Editing a nanobody against a cellular retinoic acid-binding protein 1-like target

The target is cellular retinoic acid-binding protein 1-like from Comatulida, possibly one domain of it: MANFSGTWKLKEAQNFEELLEKVGITPELKAKLSSSDAVPTVEIKQDGDNFTIKTITKLKTRENSFKVGETFVDQDIKEIKGIDVTVKSAWEGGKLVLTNAKEATGTKAERELVNGEMHVTFTYQGVVAKRIFTKA

The starting nanobody, numbered sequentially like the target, is: QVQLQESGGGLVQAGGSLRLSCVASGRLSDPYLNVWFRQAPGKERKFVAAIYGGKTSYAESVKGRFTISRDNAKNTVHLQMNSLKPEDTAVYYCHSYHWNKVEEYWGKGTQVTVSS

Backbone model:
Amino acid sequence: MANFSGTWKLKEAQNFEELLEKVGITPELKAKLSSSDAVPTVEIKQDGDNFTIKTITKLKTRENSFKVGETFVDQDIKEIKGIDVTVKSAWEGGKLVLTNAKEATGTKAERELVNGEMHVTFTYQGVVAKRIFTKA
Amino acid sequence: QVQLQESGGGLVQAGGSLRLSCVASGRLSDPYLNVWFRQAPGKERKFVAAIYGGKTSYAESVKGRFTISRDNAKNTVHLQMNSLKPEDTAVYYCHSYHWNKVEEYWGKGTQVTVSS
């Protein structure tokens, strides 16, 4: 089992603007997210299948707490879309995979360790975006 | 290091026009998201207009009056401001951001004052 515990800093991203465009956020929110104030530090406490994931920016701290296999309302989706989306996580070949708990939408977030970096891959309506984090 | 420098601000009567320019020094990989923000005294900095890959967007308060454009040959972003109102009075800031490199640059701002 991968252990994602630690403090992680965003190093780079791929196709993240395309993801935000597909989600359909307002120009004002897009501009707000396009700044260093919105660049996250991610703190993860993982104890077996129990996770606390804090996303910390200069503007706001968000937190998801969950056990693998149990559903929860994703606070990051709530920030971006303003709606409650119930998700669940599962292990898939060393990746932690979050999906919509109520609908098979093809939307997912995948987290994995690659050479000591945390790679988070988002899939939404045909757009695949990635964020790469290094341990602080 | 990349530096952004705004120009074209000043004092103008209501109904008038100004053209702001933002010149980038140093090398930037295309494409960057380029945004104009403004900040009136005692207020939070607010979005005005953005351009990325030729696509533009505007705050509702300026839509139809302001036009953002980019001259890639001169590494310059412009904000054409028409039909100016006293409420447009602010310091205008040029901002550039690269989503993949996670790089952000700000200009120092240029004052725009619209008299009634």
């Amino acid at each position: 089992m991968a252990n994602f515990s630690g403090t992680w800093k965003l190093k780079e991203a791929q196709n993240f603007e395309e993801l935000l465009e597909k989600v359909g956020i307002t120009p004002e929110l897009k501009a707000k997210l396009s700044s260093s104030d919105a660049v996250p530090t991610v703190e993860i406490k993982q104890d077996g299948d129990n996770f606390t994931i804090k996303t910390i920016t200069k503007l706001k701290t968000r937190e998801n707490s969950f056990k693998v296999g149990e559903t929860f309302v994703d606070q990051d989706i709530k920030e971006i879309k303003g709606i409650d989306v119930t998700v669940k996580s599962a292990w898939e070949g060393g990746k932690l995979v979050l999906t919509n708990a109520k609908e098979a939408t093809g939307t997912k977030a995948e987290r994995e360790l690659v050479n000591g970096e945390m790679h988070v891959t988002f899939t939404y309506q045909g757009v695949v975006a990635k964020r790469i984090f290094t341990k602080a | 290091q990349v530096q952004l420098q705004e120009s074209g601000g000043g004092l103008v009567q209501a109904g008038g026009s100004l053209r702001l320019s933002c010149v980038a020094s140093g090398r930037l990989s295309d494409p960057y998201l380029n945004v104009w923000f403004r900040q009136a005294p005692g207020k939070e900095r607010k979005f005005v207009a953005a351009i990325y890959g030729g696509k533009t967007s505007y705050a509702e308060s300026v839509k139809g009056r302001f036009t953002i454009s980019r001259d890639n040959a001169k590494n310059t972003v412009h904000l054409q401001m028409n039909s100016l109102k006293p409420e447009d009075t602010a310091v205008y800031y040029c901002h550039s951001y690269h989503w993949n490199k996670v790089e952000e640059y700000w200009g120092k701002g240029t004052q725009v004052t619209v008299s009634s």

Every structure and every effect on binding described here is computed, not measured in an experiment.

1. Binder Ser57, in CDR2, rests against target Pro27, while Lys101, in CDR3, only grazes target Lys11. Does p.Ser57Tyr/p.Lys101Tyr favour binding or disfavour it? Result: It strongly disfavours predicted binding, and the starting design remains the running best. The variant has no reliable pose. A tyrosine ring may be too bulky beside Pro27, but the edits cannot be judged separately.

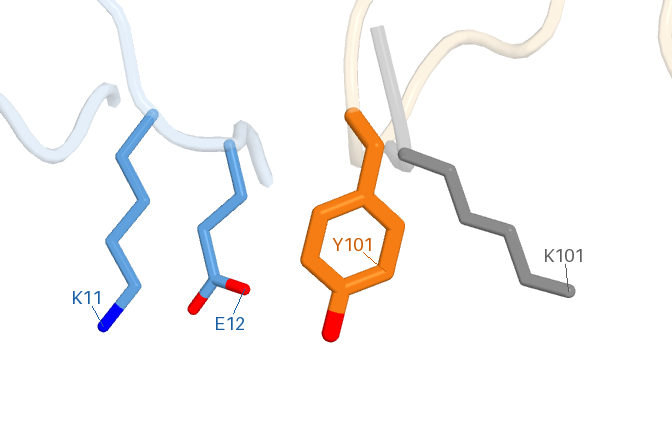
The p.Lys101Tyr edit, overlaid on the earlier pose near target Lys11 and Glu12, with the old side chain gray, the new one orange and target residues blue. The close-ups each come from a single predicted structure, whose polar contacts are dashed; the text goes by what most predictions agree on, which may be fewer bonds.

2. Binder Ser57 touches target Pro27. Asn100, in CDR3, lies against target Ala13, shares a backbone-to-backbone hydrogen bond with it, and also bonds to the Asn15 backbone. With p.Ser57Thr/p.Asn100Arg, is binding tightened or loosened? Result: Greatly loosened, by the look of the model, so both edits are dropped. No trustworthy complex emerges. Long, charged arginine may fit poorly where asparagine meets the target backbone, though threonine could share the blame.

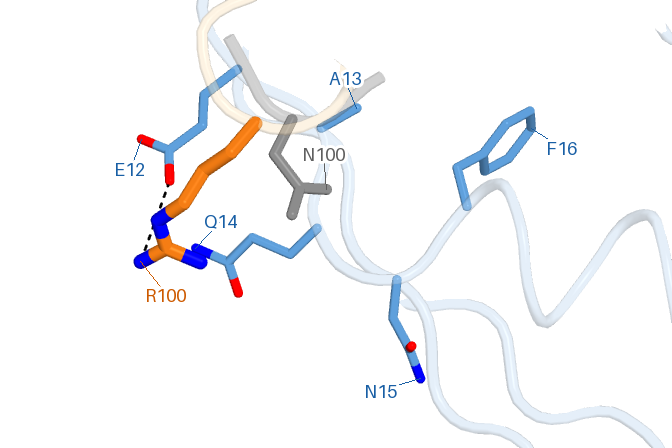
The p.Asn100Arg edit beside target residues Glu12 to Phe16.

3. Binder Trp99, in CDR3, nestles among target Phe16, Glu17, Leu20, Leu33 and Ser34, and hydrogen-bonds to Ser34. Were the binder to carry p.Trp99Met, how would it fare relative to the running best? Result: Far worse, as predicted, and Trp99 stays. The model cannot place this variant with confidence. Methionine is hydrophobic too, but its thin, flexible chain probably cannot replace a broad ring in this largely nonpolar patch.

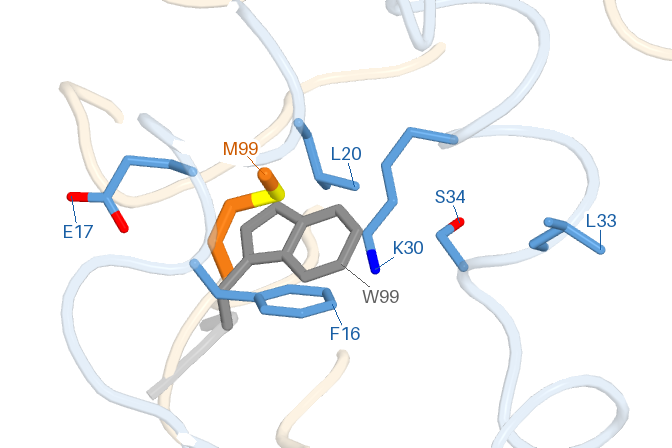
The p.Trp99Met edit among target Phe16, Glu17, Leu20, Lys30, Leu33 and Ser34.

4. Binder Asn100 hydrogen-bonds to the target backbone at Ala13 and Asn15, where a strand gives way to a loop. What does p.Asn100Ile mean for target engagement? Result: Much weaker predicted engagement, so the edit is discarded. There is no dependable pose to inspect. Isoleucine has no side-chain hydrogen-bonding group, and its branch close to the backbone may also disturb the pairing with Ala13.

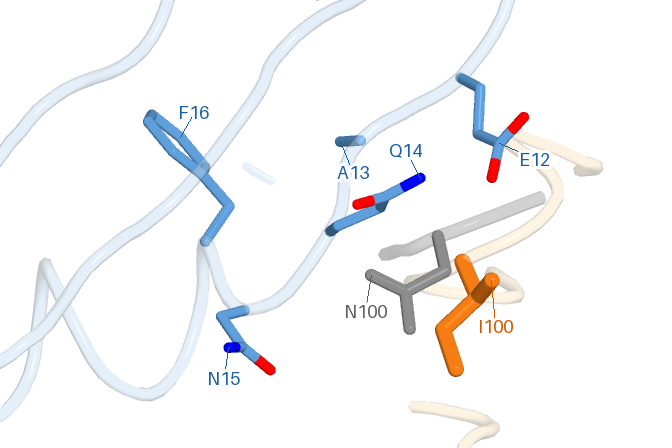
The p.Asn100Ile edit with target Glu12, Ala13, Gln14, Asn15 and Phe16.

5. Binder Tyr97, in CDR3, lies against the target loop residues Ser34 and Ser35. What does p.Tyr97Met do to affinity? Result: It sharply reduces predicted affinity, and the running best is unchanged. No convincing binding arrangement is found. A flat, rigid ring may cover this loop, or brace CDR3, in a way methionine cannot.

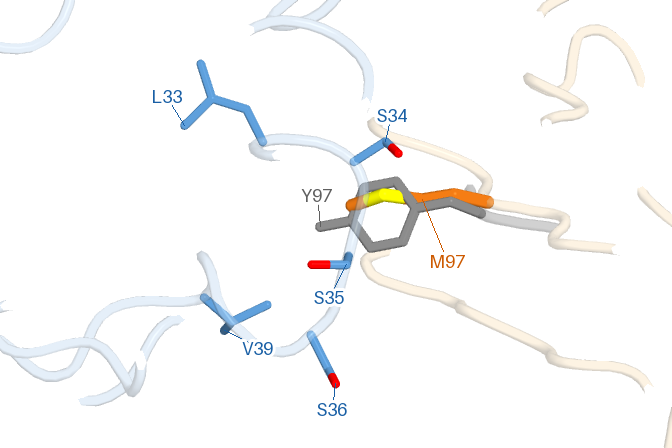
The p.Tyr97Met edit near target Leu33 to Ser36 and Val39.

6. Binder Tyr97 contacts target Ser34 and Ser35. What is the call on p.Tyr97Arg: keep, cut or indifferent? Result: Cut; predicted binding worsens greatly. The pose is again uncertain. Arginine offers length and hydrogen-bond donors, yet fails as methionine does, which suggests that the aromatic ring matters here.

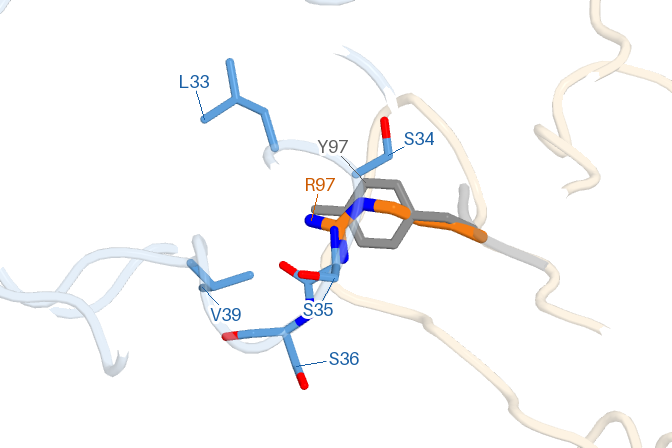
The p.Tyr97Arg edit, overlaid on the earlier pose near target Leu33 to Ser36 and Val39.

7. Binder Pro31, in CDR1, makes no lasting contact with the target, while Trp99 fills the patch around target Phe16 and Leu20 and bonds to Ser34. Does p.Pro31Lys/p.Trp99Phe favour binding or disfavour it? Result: It favours predicted binding, and this variant becomes the running best. Phe99 touches the same residues as tryptophan, without the hydrogen bond, and Lys31 brushes target Glu18. Binder Leu33 gains contact with target Lys30, and binder His95 with Ser34. Phenylalanine plausibly preserves the aromatic fit while lysine complements the nearby acidic residues, but neither edit can claim the gain alone.

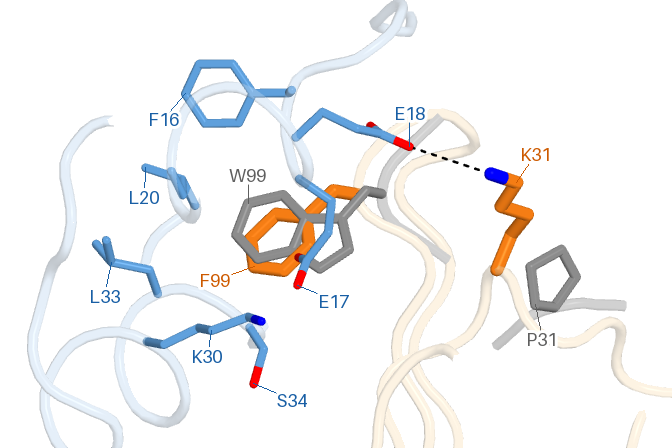
The p.Pro31Lys/p.Trp99Phe edits with target Phe16, Glu17, Glu18, Leu20, Lys30, Leu33 and Ser34.

8. Binder Glu104, in CDR3, sits against target Ser35 and Ser36, hydrogen-bonding to both the backbone and side chain of Ser36. With p.Glu104Pro, is binding tightened or loosened? Result: Tightened, in the model, and Pro104 joins the running best. Proline gives up those bonds and touches target Ala38. Binder Lys31, Val35 and Phe37 gain contacts with target Glu17, Ala31 and Ser35, respectively. Binder Phe47 leaves Pro27, Tyr52 leaves Glu17, and His95 loses its bond to the Ser34 backbone. A stiffer CDR3 and the rearranged packing may outweigh the lost hydrogen bonds.

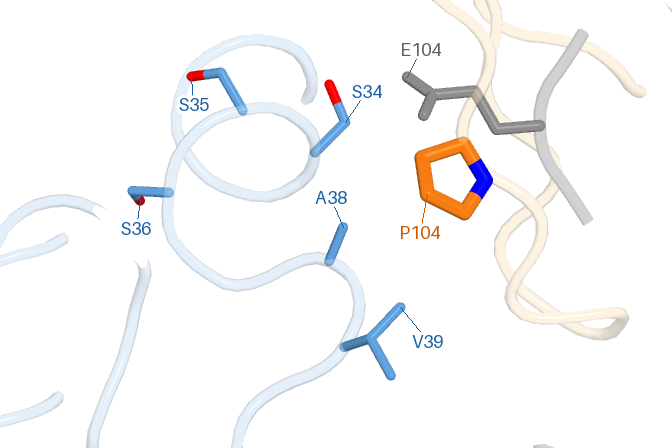
The p.Glu104Pro edit near target Ser34, Ser35, Ser36, Ala38 and Val39.

9. Binder Leu33, in CDR1, leans on target Lys30. Asn100 now touches target Ala13 and Gln14 and bonds to the backbone at Ala13 and Phe16. Carrying p.Leu33Phe/p.Asn100Asp, how would the binder fare against the running best? Result: Worse, according to the prediction, so neither edit is kept. Phe33 reaches target Lys30, Ala31 and Ser34, and Asp100 retains asparagine's contacts while adding a bond to the Asn15 backbone. Binder Tyr52 regains Glu17, but Lys31, Val35 and Ala50 lose their contacts with target Glu17, Ala31 and Pro27. The local gains do not explain the decline; a negative charge near target Glu17 and Glu18, or crowding by the ring, might.

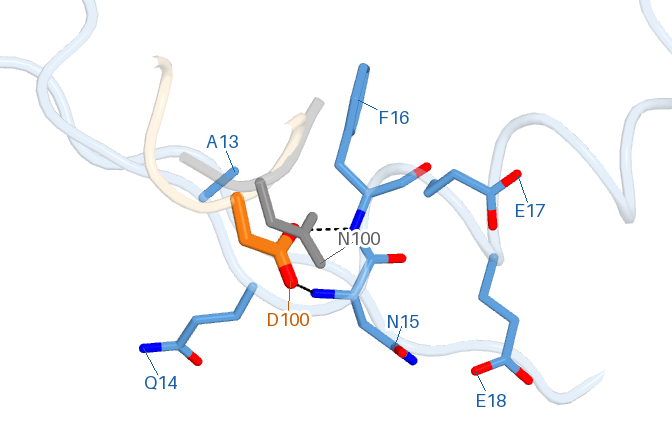
The p.Asn100Asp edit beside target residues Ala13 to Glu18.

10. Binder Ser57 now touches target Pro27 and Glu28 and bonds to the Glu28 backbone, while Pro104 meets target Ala38. What follows from p.Ser57His/p.Pro104Ile for target engagement? Result: Predicted engagement is far weaker, and both edits are set aside. The model settles on no credible pose. Histidine may crowd the start of the target helix, and isoleucine lacks proline's backbone constraint; either could be responsible.

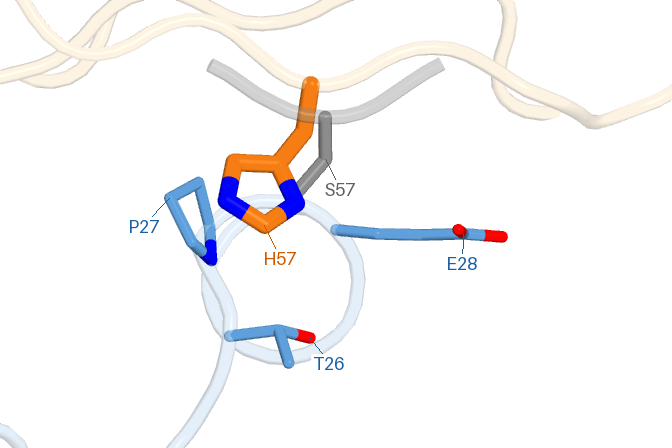
The p.Ser57His edit near target Thr26, Pro27 and Glu28.

11. In the running best, binder Phe99 sits against target Phe16, Leu20, Lys30 and Leu33. What does p.Phe99Trp do to affinity? Result: It lowers predicted affinity, so Phe99 stays. Tryptophan additionally reaches target Glu17 and Ser34, and binder Tyr52 regains Glu17. However, binder Lys31 loses Glu17, and Ser57 loses its bond to the Glu28 backbone. In this arrangement, the larger ring may gain its contacts at its neighbours' expense.

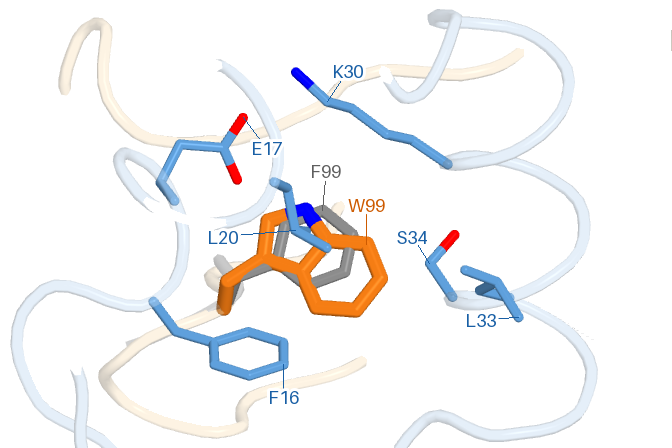
The p.Phe99Trp edit among target Phe16, Glu17, Leu20, Lys30, Leu33 and Ser34.

12. Binder Leu33 touches target Lys30, and Pro104 touches target Ala38. Is p.Leu33Gln/p.Pro104Asp one to keep, one to cut, or a matter of indifference? Result: Keep; predicted binding improves, giving a new running best. Gln33 hydrogen-bonds to target Ser34, and Asp104 restores the contacts with Ser35 and Ser36 that glutamate once made, hydrogen bonds included. The binder shifts: Phe47, Tyr52 and His95 regain target Pro27, Glu17 and Ser35, while Lys31, Val35 and Phe37 let go of Glu17, Ala31 and Ser35. Polar partners probably suit this run of serines, although each edit's share is unknown.

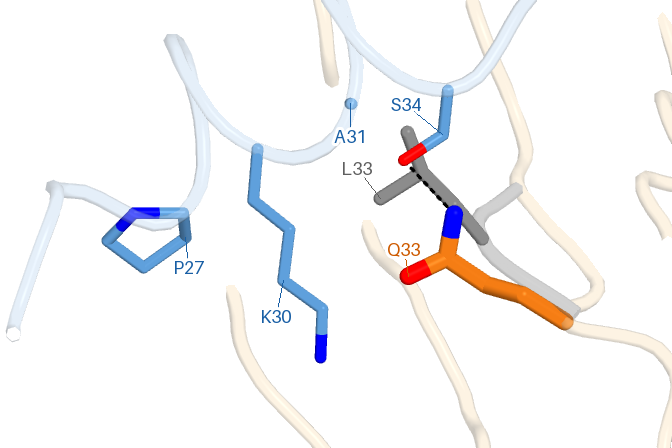
The p.Leu33Gln edit near target Pro27, Lys30, Ala31 and Ser34.

13. Binder Ser57 rests on target Pro27, while Asp104 lies against target Ser35 and Ser36 and bonds to the latter. Does p.Ser57Gln/p.Asp104Pro favour binding or disfavour it? Result: It heavily disfavours modelled binding, and the running best stands. No reliable complex is obtained. Proline cannot maintain the Ser36 bonds, but it helped in an earlier setting, so the longer side chain at 57 is also a suspect.

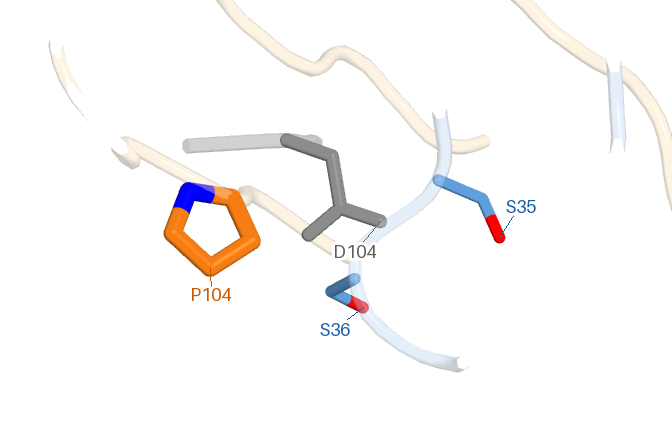
The p.Asp104Pro edit beside target Ser35 and Ser36.

14. Since the binder shifted, its Phe99 touches only target Glu17 and Ser34. With p.Phe99Trp, is binding tightened or loosened? Result: Tightened, the model suggests, and Trp99 enters the running best. Tryptophan keeps those contacts and extends to target Phe16, Leu20 and Lys30, although binder Val102 loses touch with Val39. The same edit was unfavourable in variant 11, where phenylalanine already reached the hydrophobic patch. Here the larger ring seems to span a gap that the smaller one leaves open.

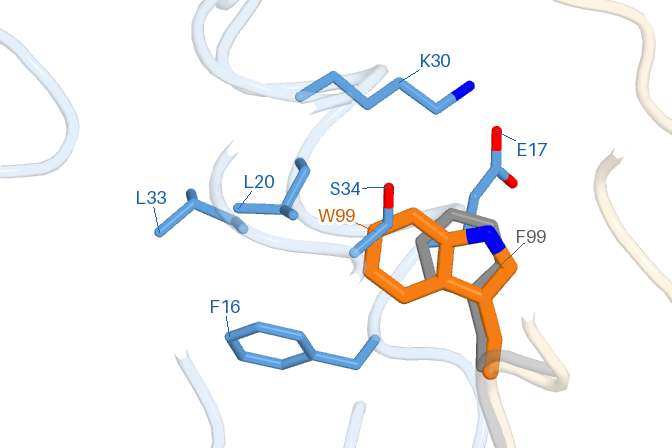
The p.Phe99Trp edit with target Phe16, Glu17, Leu20, Lys30, Leu33 and Ser34.

15. Binder Ser57 sits against target Pro27. With p.Ser57Thr alone, how would the binder fare relative to the running best? Result: Worse, by prediction, so serine is retained. Threonine only skims Pro27. Its extra methyl group may prevent a close approach, consistent with the poor showing of every variant that enlarges this residue.

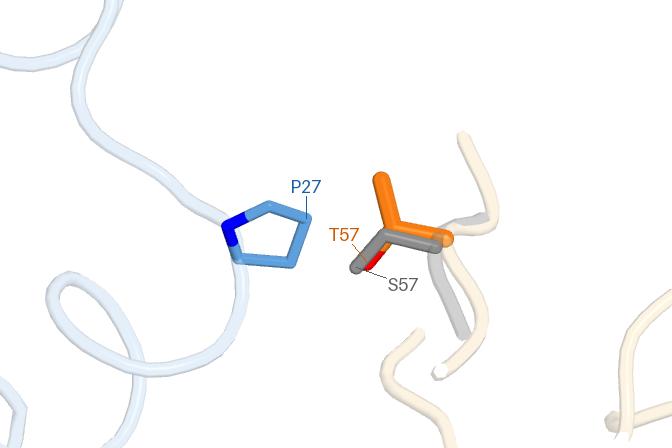
The p.Ser57Thr edit beside target Pro27.

The best design overall is variant 14, which differs from the start by p.Pro31Lys/p.Leu33Gln/p.Glu104Asp. It has a confidently modelled interface and far better predicted binding than the starting nanobody.

Its sequence is: QVQLQESGGGLVQAGGSLRLSCVASGRLSDKYQNVWFRQAPGKERKFVAAIYGGKTSYAESVKGRFTISRDNAKNTVHLQMNSLKPEDTAVYYCHSYHWNKVEDYWGKGTQVTVSS

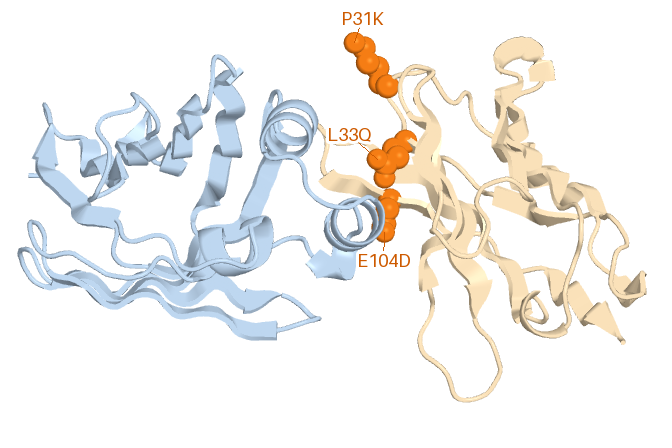
The whole final complex, with the target pale blue, the binder pale orange and side chains that differ from the start as orange spheres.

Against this target, the predictions favour an aromatic ring at binder position 99, facing target Phe16 and Leu20: tryptophan in the final arrangement, phenylalanine when the binder carries Leu33 and Pro104. They favour Tyr97 against target Ser34 and Ser35, and Asn100 along the target backbone at Ala13. Polar Gln33 and Asp104, introduced together, supply hydrogen bonds to target Ser34 and Ser36, while small Ser57 suits the approach to Pro27. Lys31 is carried forward, but its own contribution is never isolated.

The remaining contacts come from unedited binder residues, whose preferences are untested. Framework Phe37 and Phe47 cover the target helix at Pro27, Glu28 and Ala31, Tyr52 meets Glu17, Lys55 forms a salt bridge with Glu21, His95 touches Ser35, and Val102 touches Leu10.

The predictions argue against methionine at binder position 99, methionine or arginine at 97, and isoleucine at 100. Arginine or aspartate at 100 and anything larger than serine at 57 also look unpromising, though most of that evidence comes from paired edits. Extra contacts alone do not ensure better predicted binding, and a side chain's fit is worth rechecking whenever the binder shifts.